The target is a PilZ domain-containing protein from Methylobacterium: MDEPSTATQTRLILPAICWNRYRADFYAVTADLSVTGLRFRSSVVPSPGEALSCSIRHAGSLEALVIEGGKEHFVARVIRAEAPLPVIVRRMLDLASEQNGGEVPQRVHPRFVPDRPDILVTMSCGTRIPGRLINVSASGAALRVDIPLEPGTRITLGQTPATVARCFEDGIGAAFLQTLSAGELGPHVTL

The starting design is a 64-residue minibinder: MSKKEKRRAKLLAKLAELEAEKKELEGELAQMEKEGKTGEKLYRNFRMDLYEAEGQIEYVKKQL

In silico complex, binder last:
């Protein structure tokens, strides 16, 4: 999918169910987000000018106006969402950052708040610092730390190897080198 | 091994992982269809997982 060189496209791969009053539910998957809207892949291609309701995994429910379609894809501009549009766009950008934090794309996974959030973060030099988990998914974790860590830094969260994927004011998002198994996930998770 | 070759190897490994997941999901969905369980929430979740996996496969293939 080619966009003009002046347009910014953000890779975002989330499954969705789409419908309107004239169409039964159909499955789709997003491909990217840009200033023009969301691009979807789907065997059902709605016509330009159609309004769709979309339930997008992790991003929520929204209404979008189809602006163009092609072979097994369409582009739709978000017109309404369950939250103000800037909030939904930010959520989608955060999800995209999670997917795109490594050298290869990662699936977005549900996040859990761990029952035991206190953890030791081990640096590559062997230094251990305290951290406090905010949430954990199969692919990564968000946590508070008092020391700034740069994206790309290799760390170990408890016993789980990870790479710093992003930084925020009082913490980091880290991507696990290996995805946690389904049996390891839930509020009881231990890293 | 060059940086480009290392990236290609990682993409190929990811593709193999995704293709295996797709095959597993297709098997689970086929079994649930045989059992008449297409109305269950788990079936919808597996369909959603399959669409996500297929989207990831398409993206990875474009990077190769």
């Amino acid at each position: 999918m080619d966009e003009p060189s002046t347009a910014t496209q953000t890779r975002l791969i989330l499954p969705a169910i789409c419908w309107n009053r004239y169409r039964a539910d159909f499955y789709a998957v997003t491909a990217d987000l840009s200033v023009t809207g969301l691009r979807f892949r789907s065997s059902v291609v709605p016509s330009p000018g159609e309004a769709l309701s979309c339930s997008i995994r992790h991003a929520g429910s929204l209404e979008a106006l189809v602006i163009e379609g092609g072979k097994e894809h369409f582009v739709a501009r978000v017109i309404r969402a369950e939250a103000p549009l800037p909030v939904i766009v930010r959520r989608m950008l955060d999800l995209a950052s999670e997917q795109n934090g490594g050298e290869v794309p990662q699936r977005v996974h549900p996040r859990f708040v761990p029952d035991r959030p206190d953890i030791l973060v081990t640096m590559s030099c062997g230094t251990r610092i305290p951290g406090r988990l905010i949430n954990v998914s199969a692919s990564g974790a968000a946590l508070r730390v008092d020391i700034p860590l740069e994206p790309g830094t290799r760390i170990t969260l408890g016993q789980t190897p990870a790479t710093v994927a992003r930084c925020f004011e009082d913490g980091i998002g880290a991507a696990f080198l290996q995805t946690l198994s389904a049996g390891e996930l839930g509020p009881h998770v231990t890293l | 091994m060059s940086k480009k070759e290392k990236r290609r190897a990682k993409l190929l490994a990811k593709l193999a992982e995704l293709e295996a997941e797709k095959k597993e999901l297709e098997g689970e969905l086929a079994q649930m269809e045989k059992e008449g369980k297409t109305g269950e929430k788990l079936y919808r979740n597996f369909r959603m997982d399959l669409y996500e996996a297929e989207g990831q496969i398409e993206y990875v293939k474009k990077q190769l």

The target's site combines strands, which display Ile13, Pro15, Ile17, Tyr27 and Val29 along with Arg11 and Arg41, and loops carrying Arg57 and the stretch from Glu103 to Val108. The binder meets it with two helices, the second making most of the contacts.

Every structure here is computed, and every verdict on binding comes from a prediction rather than a measurement. Each candidate mutates the binder, starting from the best design so far, and is compared with that design.

## Position 48

What happens on changing methionine 48 to valine? The mutation is predicted to diminish binding sharply. The binder's Met48 lies against the target's Pro15, Ala16, Ile17, Tyr27 and Arg57, and with valine the binder cannot be placed reliably. A short, branched side chain probably cannot span this patch as flexible methionine does.

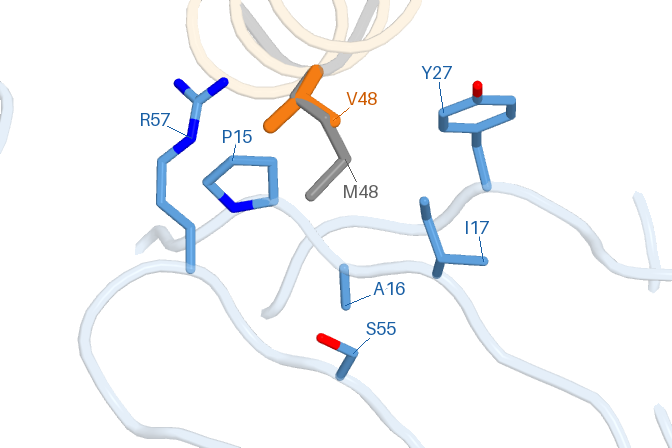
Methionine 48 to valine is overlaid on the earlier pose, with the old side chain gray, the new one orange, and target residues including Pro15, Ile17 and Tyr27 blue. The close-ups each come from a single predicted structure, whose polar contacts are dashed; the text goes by what most predictions agree on, which may be fewer bonds.

## Positions 10 and 48

What if lysine 10 to tyrosine accompanies methionine 48 to valine? The pair is predicted to be very harmful. Tyrosine lacks the charge behind Lys10's salt bridge to the target's Glu103, but no trustworthy complex emerges to show its contacts. Valine alone has a similarly severe effect, so the tyrosine's share is unknown.

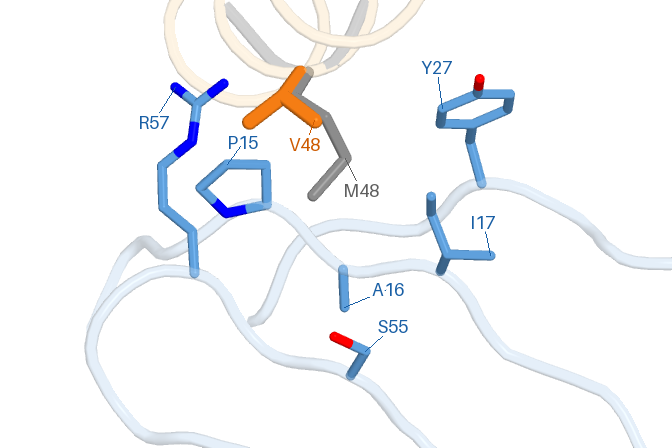
Methionine 48 to valine is superimposed on the earlier pose, near the target's Pro15, Ile17, Tyr27 and Arg57.

## Positions 48 and 51

How does the binder fare with methionine 48 to alanine and tyrosine 51 to phenylalanine? This candidate is predicted to diminish binding. Ala48 reaches only the target's Pro15, and the binder's Arg44 loses contact with the target's Ile17. Phe51 keeps tyrosine's target partners, Tyr27 and Ala28. Lost packing at position 48 is the likelier cause, though neither mutation is tested alone.

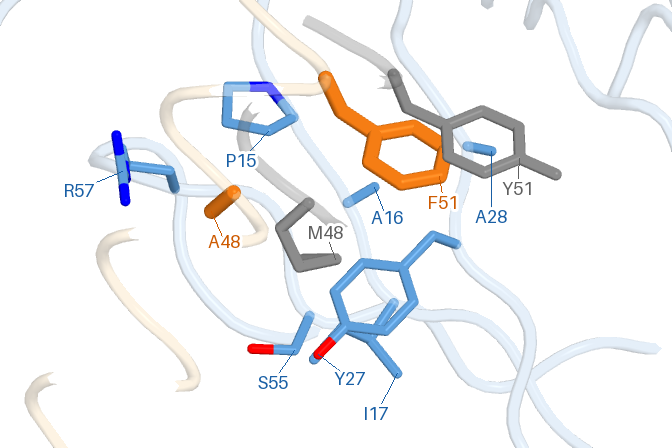
Methionine 48 to alanine and tyrosine 51 to phenylalanine appear with the target's Pro15, Ile17, Tyr27 and Ala28.

## Position 55

What comes of mutating glycine 55 to valine? It is predicted to be harmful. Glycine only grazes the target's Ile13 and Val29, whereas valine presses against both and against Arg41. Other contacts appear too, including a salt bridge from the binder's Arg44 to the target's Asp25. However, the target's Arg57 loses its packing with the binder's Met48 and its salt bridge with the binder's Glu52. The added bulk may shift the helix away from more valuable interactions.

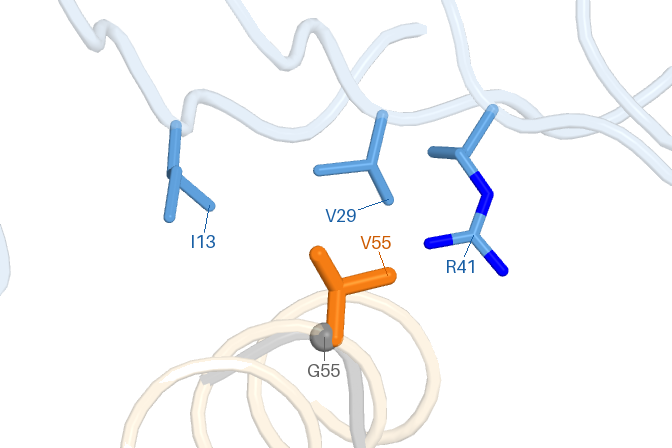
Glycine 55 to valine is shown by the target's Ile13, Val29 and Arg41, with the old binder overlaid on the new pose.

## Positions 45 and 52

Where do asparagine 45 to glutamate and glutamate 52 to phenylalanine lead? Together they are predicted to diminish binding greatly, leaving no dependable pose. The binder's Asn45 starts with a backbone hydrogen bond to the target's Arg57. Its Glu52 rests on the target's Pro15, forms salt bridges with Arg57 and Arg107, and hydrogen-bonds to the backbone of Val108. Phenylalanine cannot replace those polar links, a plausible explanation that this pair cannot isolate.

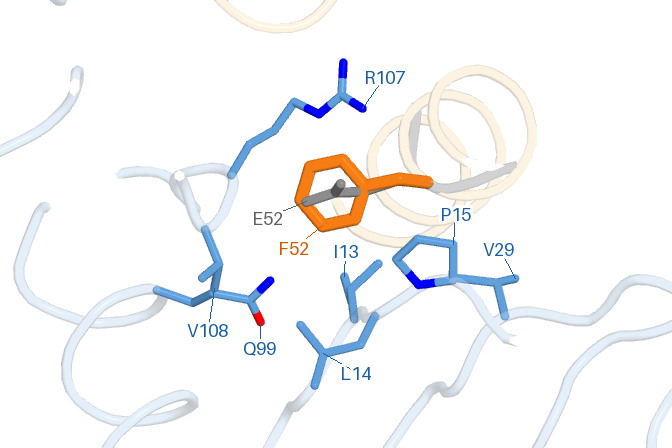
Glutamate 52 to phenylalanine is laid over the earlier pose, among the target's Pro15, Arg107 and Val108.

## Position 45

Does changing asparagine 45 to aspartate matter? The mutation is predicted to be harmless, but brings no gain and is not kept. The backbone hydrogen bond to the target's Arg57 persists, suggesting that it does not require asparagine's side-chain amide.

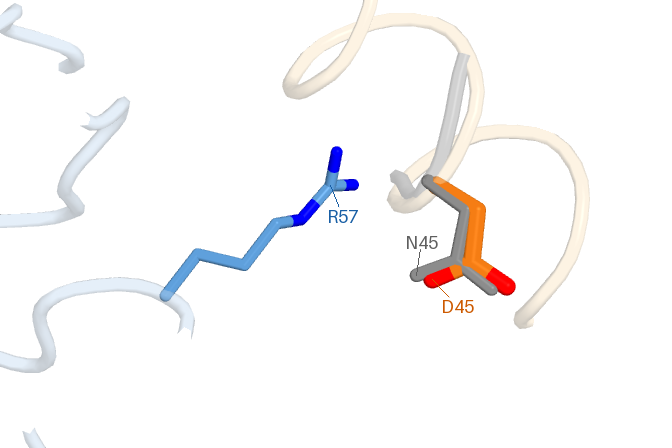
Asparagine 45 to aspartate is shown beside the target's Arg57.

## Position 58

What does a charge reversal, glutamate 58 to lysine, do? Predicted binding stays about the same. The salt bridge to the target's Arg41 disappears, and the binder's Lys58 and Lys62 both sit near that positive charge, although Lys58 still lies against the arginine. The contacts do not explain why this costs so little.

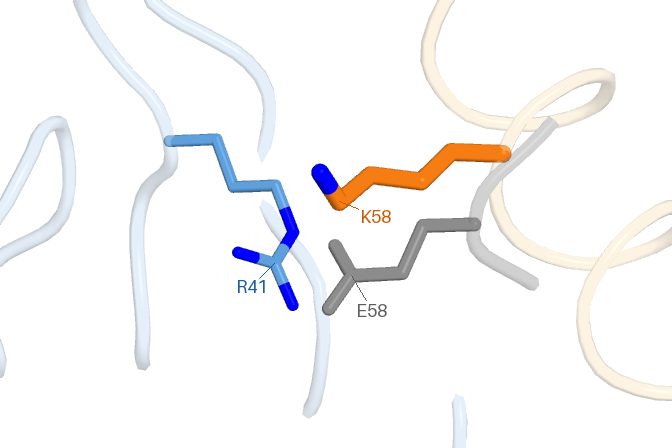
Glutamate 58 to lysine appears next to the target's Arg41.

## Position 49

And aspartate 49 to glycine? This is predicted to be severely harmful. The binder's Asp49 makes a salt bridge with the target's Arg57 and a backbone hydrogen bond with its Arg107, while the glycine candidate finds no convincing placement. Glycine removes the charge and also tends to destabilize helices, so either effect could contribute.

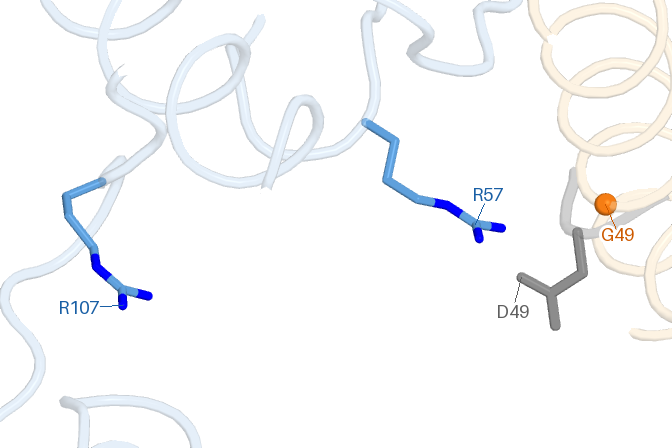
Aspartate 49 to glycine is drawn with the target's Arg57 and Arg107.

## Positions 45 and 52 again

How do asparagine 45 to glutamine and glutamate 52 to aspartate work together? They are predicted to diminish binding steeply, and the modelled complex is too uncertain to give new contacts. Both preserve their chemical groups and alter only length. Aspartate may be too short to link the target's Arg57 and Arg107 as glutamate does, though this candidate alone cannot assign the blame.

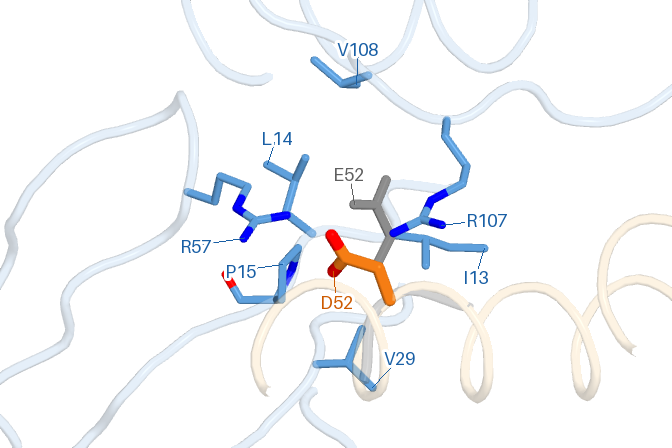
Glutamate 52 to aspartate is overlaid on the earlier pose, near the target's Pro15, Arg57 and Arg107.

## Positions 7 and 62

What follows from arginine 7 to lysine together with lysine 62 to glutamate? The pair is predicted to boost binding, and it replaces the start as the best design so far. Binder position 7 hardly meets the target's Glu103 with either residue. Lys62 only brushes the target's Met1, but Glu62 forms salt bridges with the target's Arg11 and Arg41.

Meanwhile, the binder's Glu58 gives up its bridge to Arg41, and its Tyr59 leaves the target's Ile13. Placing an acid near the arginines probably outweighs these losses, although the two mutations are not tested separately.

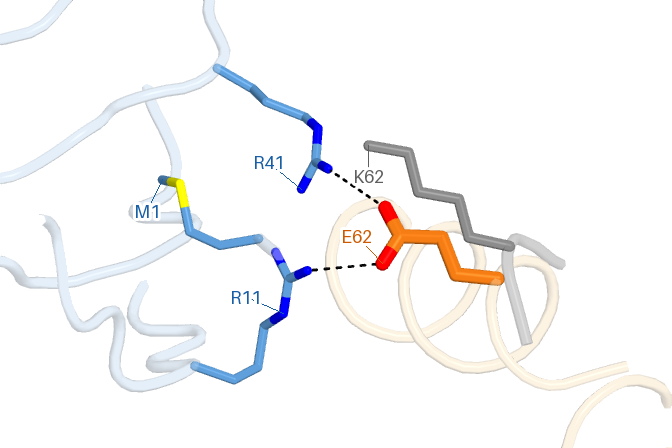
Lysine 62 to glutamate is shown with the target's Met1, Arg11 and Arg41.

## Position 60

How does the interface take valine 60 to tyrosine? The mutation is predicted to be harmful. Valine sits on the target's Pro105, whereas tyrosine contacts neighbouring Val104, which loses its contact with the binder's Leu11. The large ring seems to displace existing packing along this loop.

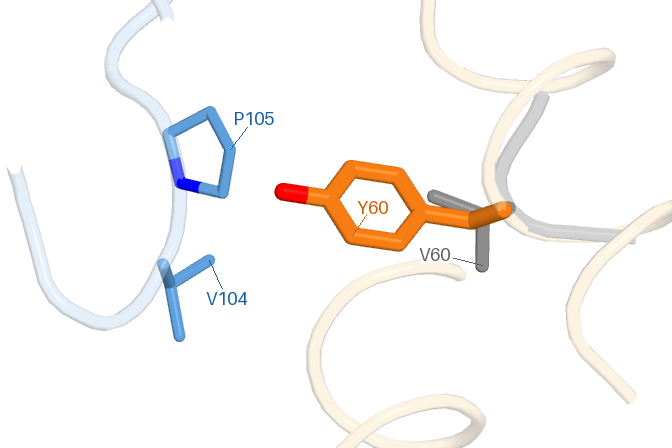
Valine 60 to tyrosine appears by the target's Val104 and Pro105, with the old binder superimposed on the new pose.

## Position 51

What is the effect of tyrosine 51 to valine? It is predicted to boost binding greatly, and is carried forward. Valine retains the contacts with the target's Tyr27 and Ala28 and adds Pro15 and Val29, while the binder's Tyr59 regains the target's Ile13. A smaller residue thus touches more of the site, perhaps because a compact hydrophobic group lets the helix settle closer to the strands.

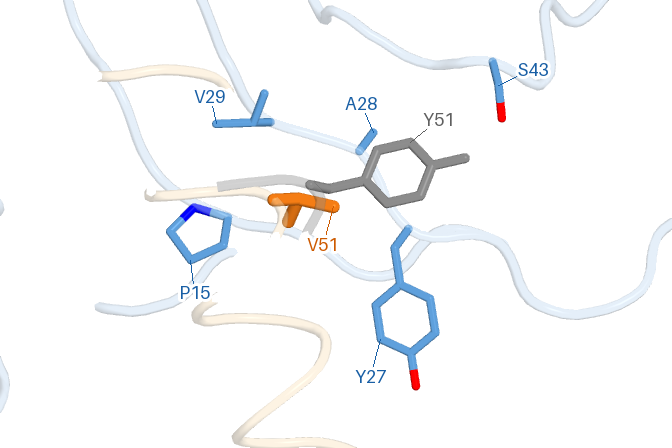
Tyrosine 51 to valine is drawn among the target's Pro15, Tyr27, Ala28 and Val29.

## Position 45 revisited

What does asparagine 45 to glutamine do by itself? It is predicted to leave binding essentially unchanged, so asparagine stays. The backbone hydrogen bond to the target's Arg57 remains, and the binder's Glu52 recovers a salt bridge to the target's Arg107 that the best design so far lacks. This tolerance points to Asp52 as the problem in the earlier pair, although the surrounding design has since changed.

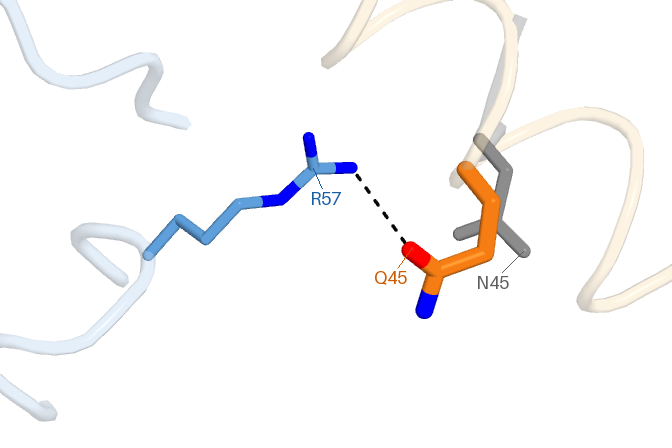
Asparagine 45 to glutamine appears alongside the target's Arg57.

## Position 52

What about glutamate 52 to isoleucine? This candidate is predicted to be highly harmful, with no credible bound arrangement. In the best design so far, Glu52 lies against the target's Pro15 and Arg107 and pairs with the charge of its Arg57. Isoleucine offers hydrophobic surface but no charge. Taken with the phenylalanine and aspartate candidates, this suggests that the position needs both negative charge and reach.

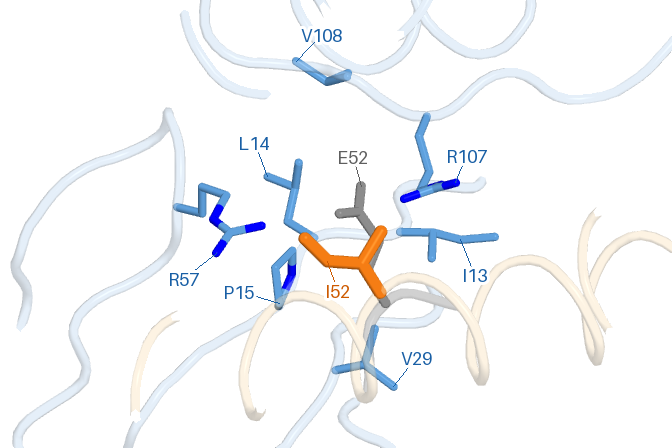
Glutamate 52 to isoleucine is placed on the earlier pose, beside the target's Pro15, Arg57 and Arg107.

## Position 60 revisited

How does valine 60 to leucine compare? It is predicted to be harmless, without an advantage, and valine is retained. Leucine only skims the target's Pro105, so close packing from this position appears dispensable. That fits the idea that tyrosine's cost comes from disturbing its neighbours.

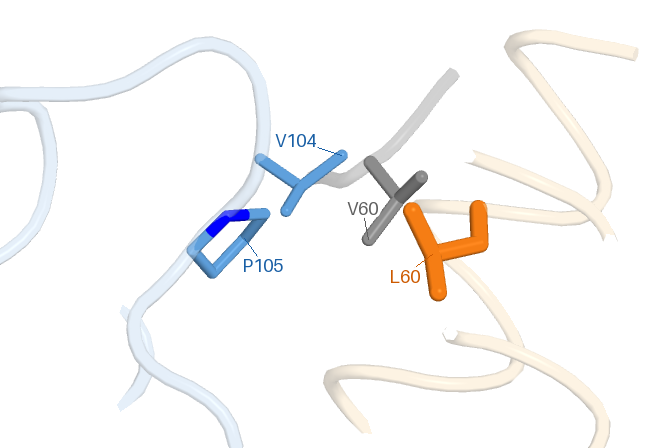
Valine 60 to leucine is shown near the target's Val104 and Pro105.

## Position 56

What results from glutamine 56 to methionine? The mutation is predicted to be helpful, and it is kept. Glutamine touches the target's Ile13 and hydrogen-bonds to the backbone of its Gln106. Methionine gives up that bond but nestles against the target's Ile13, Pro105, Gln106 and Arg107. The binder's Tyr59 also gains packing and a hydrogen bond with the target's Asn100, and the binder's Gln63 reaches Pro105. Broader packing between strand and loop apparently more than repays the lost bond.

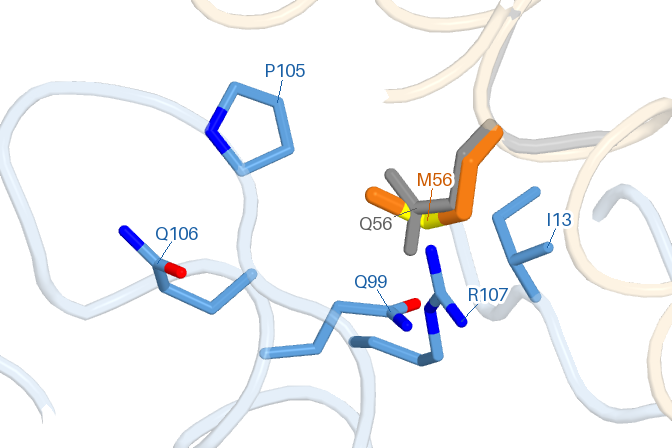
Glutamine 56 to methionine is drawn with the target's Ile13, Pro105, Gln106 and Arg107.

## The overall picture

The best design overall has this sequence: MSKKEKKRAKLLAKLAELEAEKKELEGELAQMEKEGKTGEKLYRNFRMDLVEAEGMIEYVKEQL

It carries arginine 7 to lysine, tyrosine 51 to valine, glutamine 56 to methionine and lysine 62 to glutamate. It is predicted to bind far better than the start, and its interface is modelled with confidence.

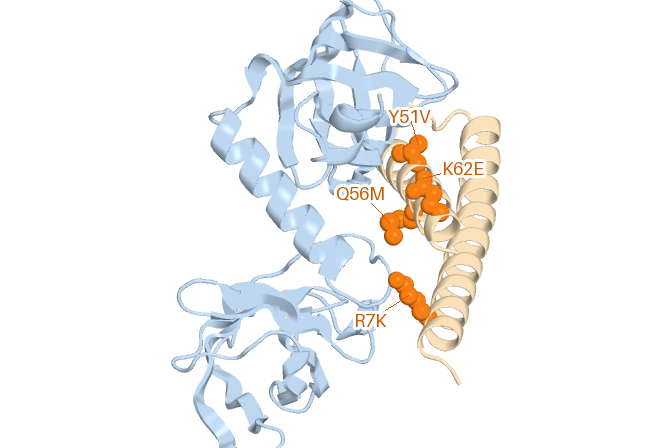
The whole final complex shows the target in pale blue, the binder in pale orange, and the side chains that differ from the start as orange spheres.

The predictions favor a second helix with hydrophobic side chains sized to the target: long methionine at 48 over the target's Pro15, Ile17 and Tyr27, compact valine at 51 against the strands, and methionine at 56 between the target's Ile13 and its Pro105 loop. They also favor acids facing the target's arginines, with the binder's Asp49 and Glu52 beside Arg57 and, probably, its Glu62 beside Arg11.

Binder positions 45 and 58 tolerate the substitutions tried singly, and position 60 accepts valine or leucine. The changes to avoid, according to the predictions, are shortening Met48, putting glycine at 49, sacrificing the charge or reach of Glu52, and adding bulk with valine at 55 or tyrosine at 60.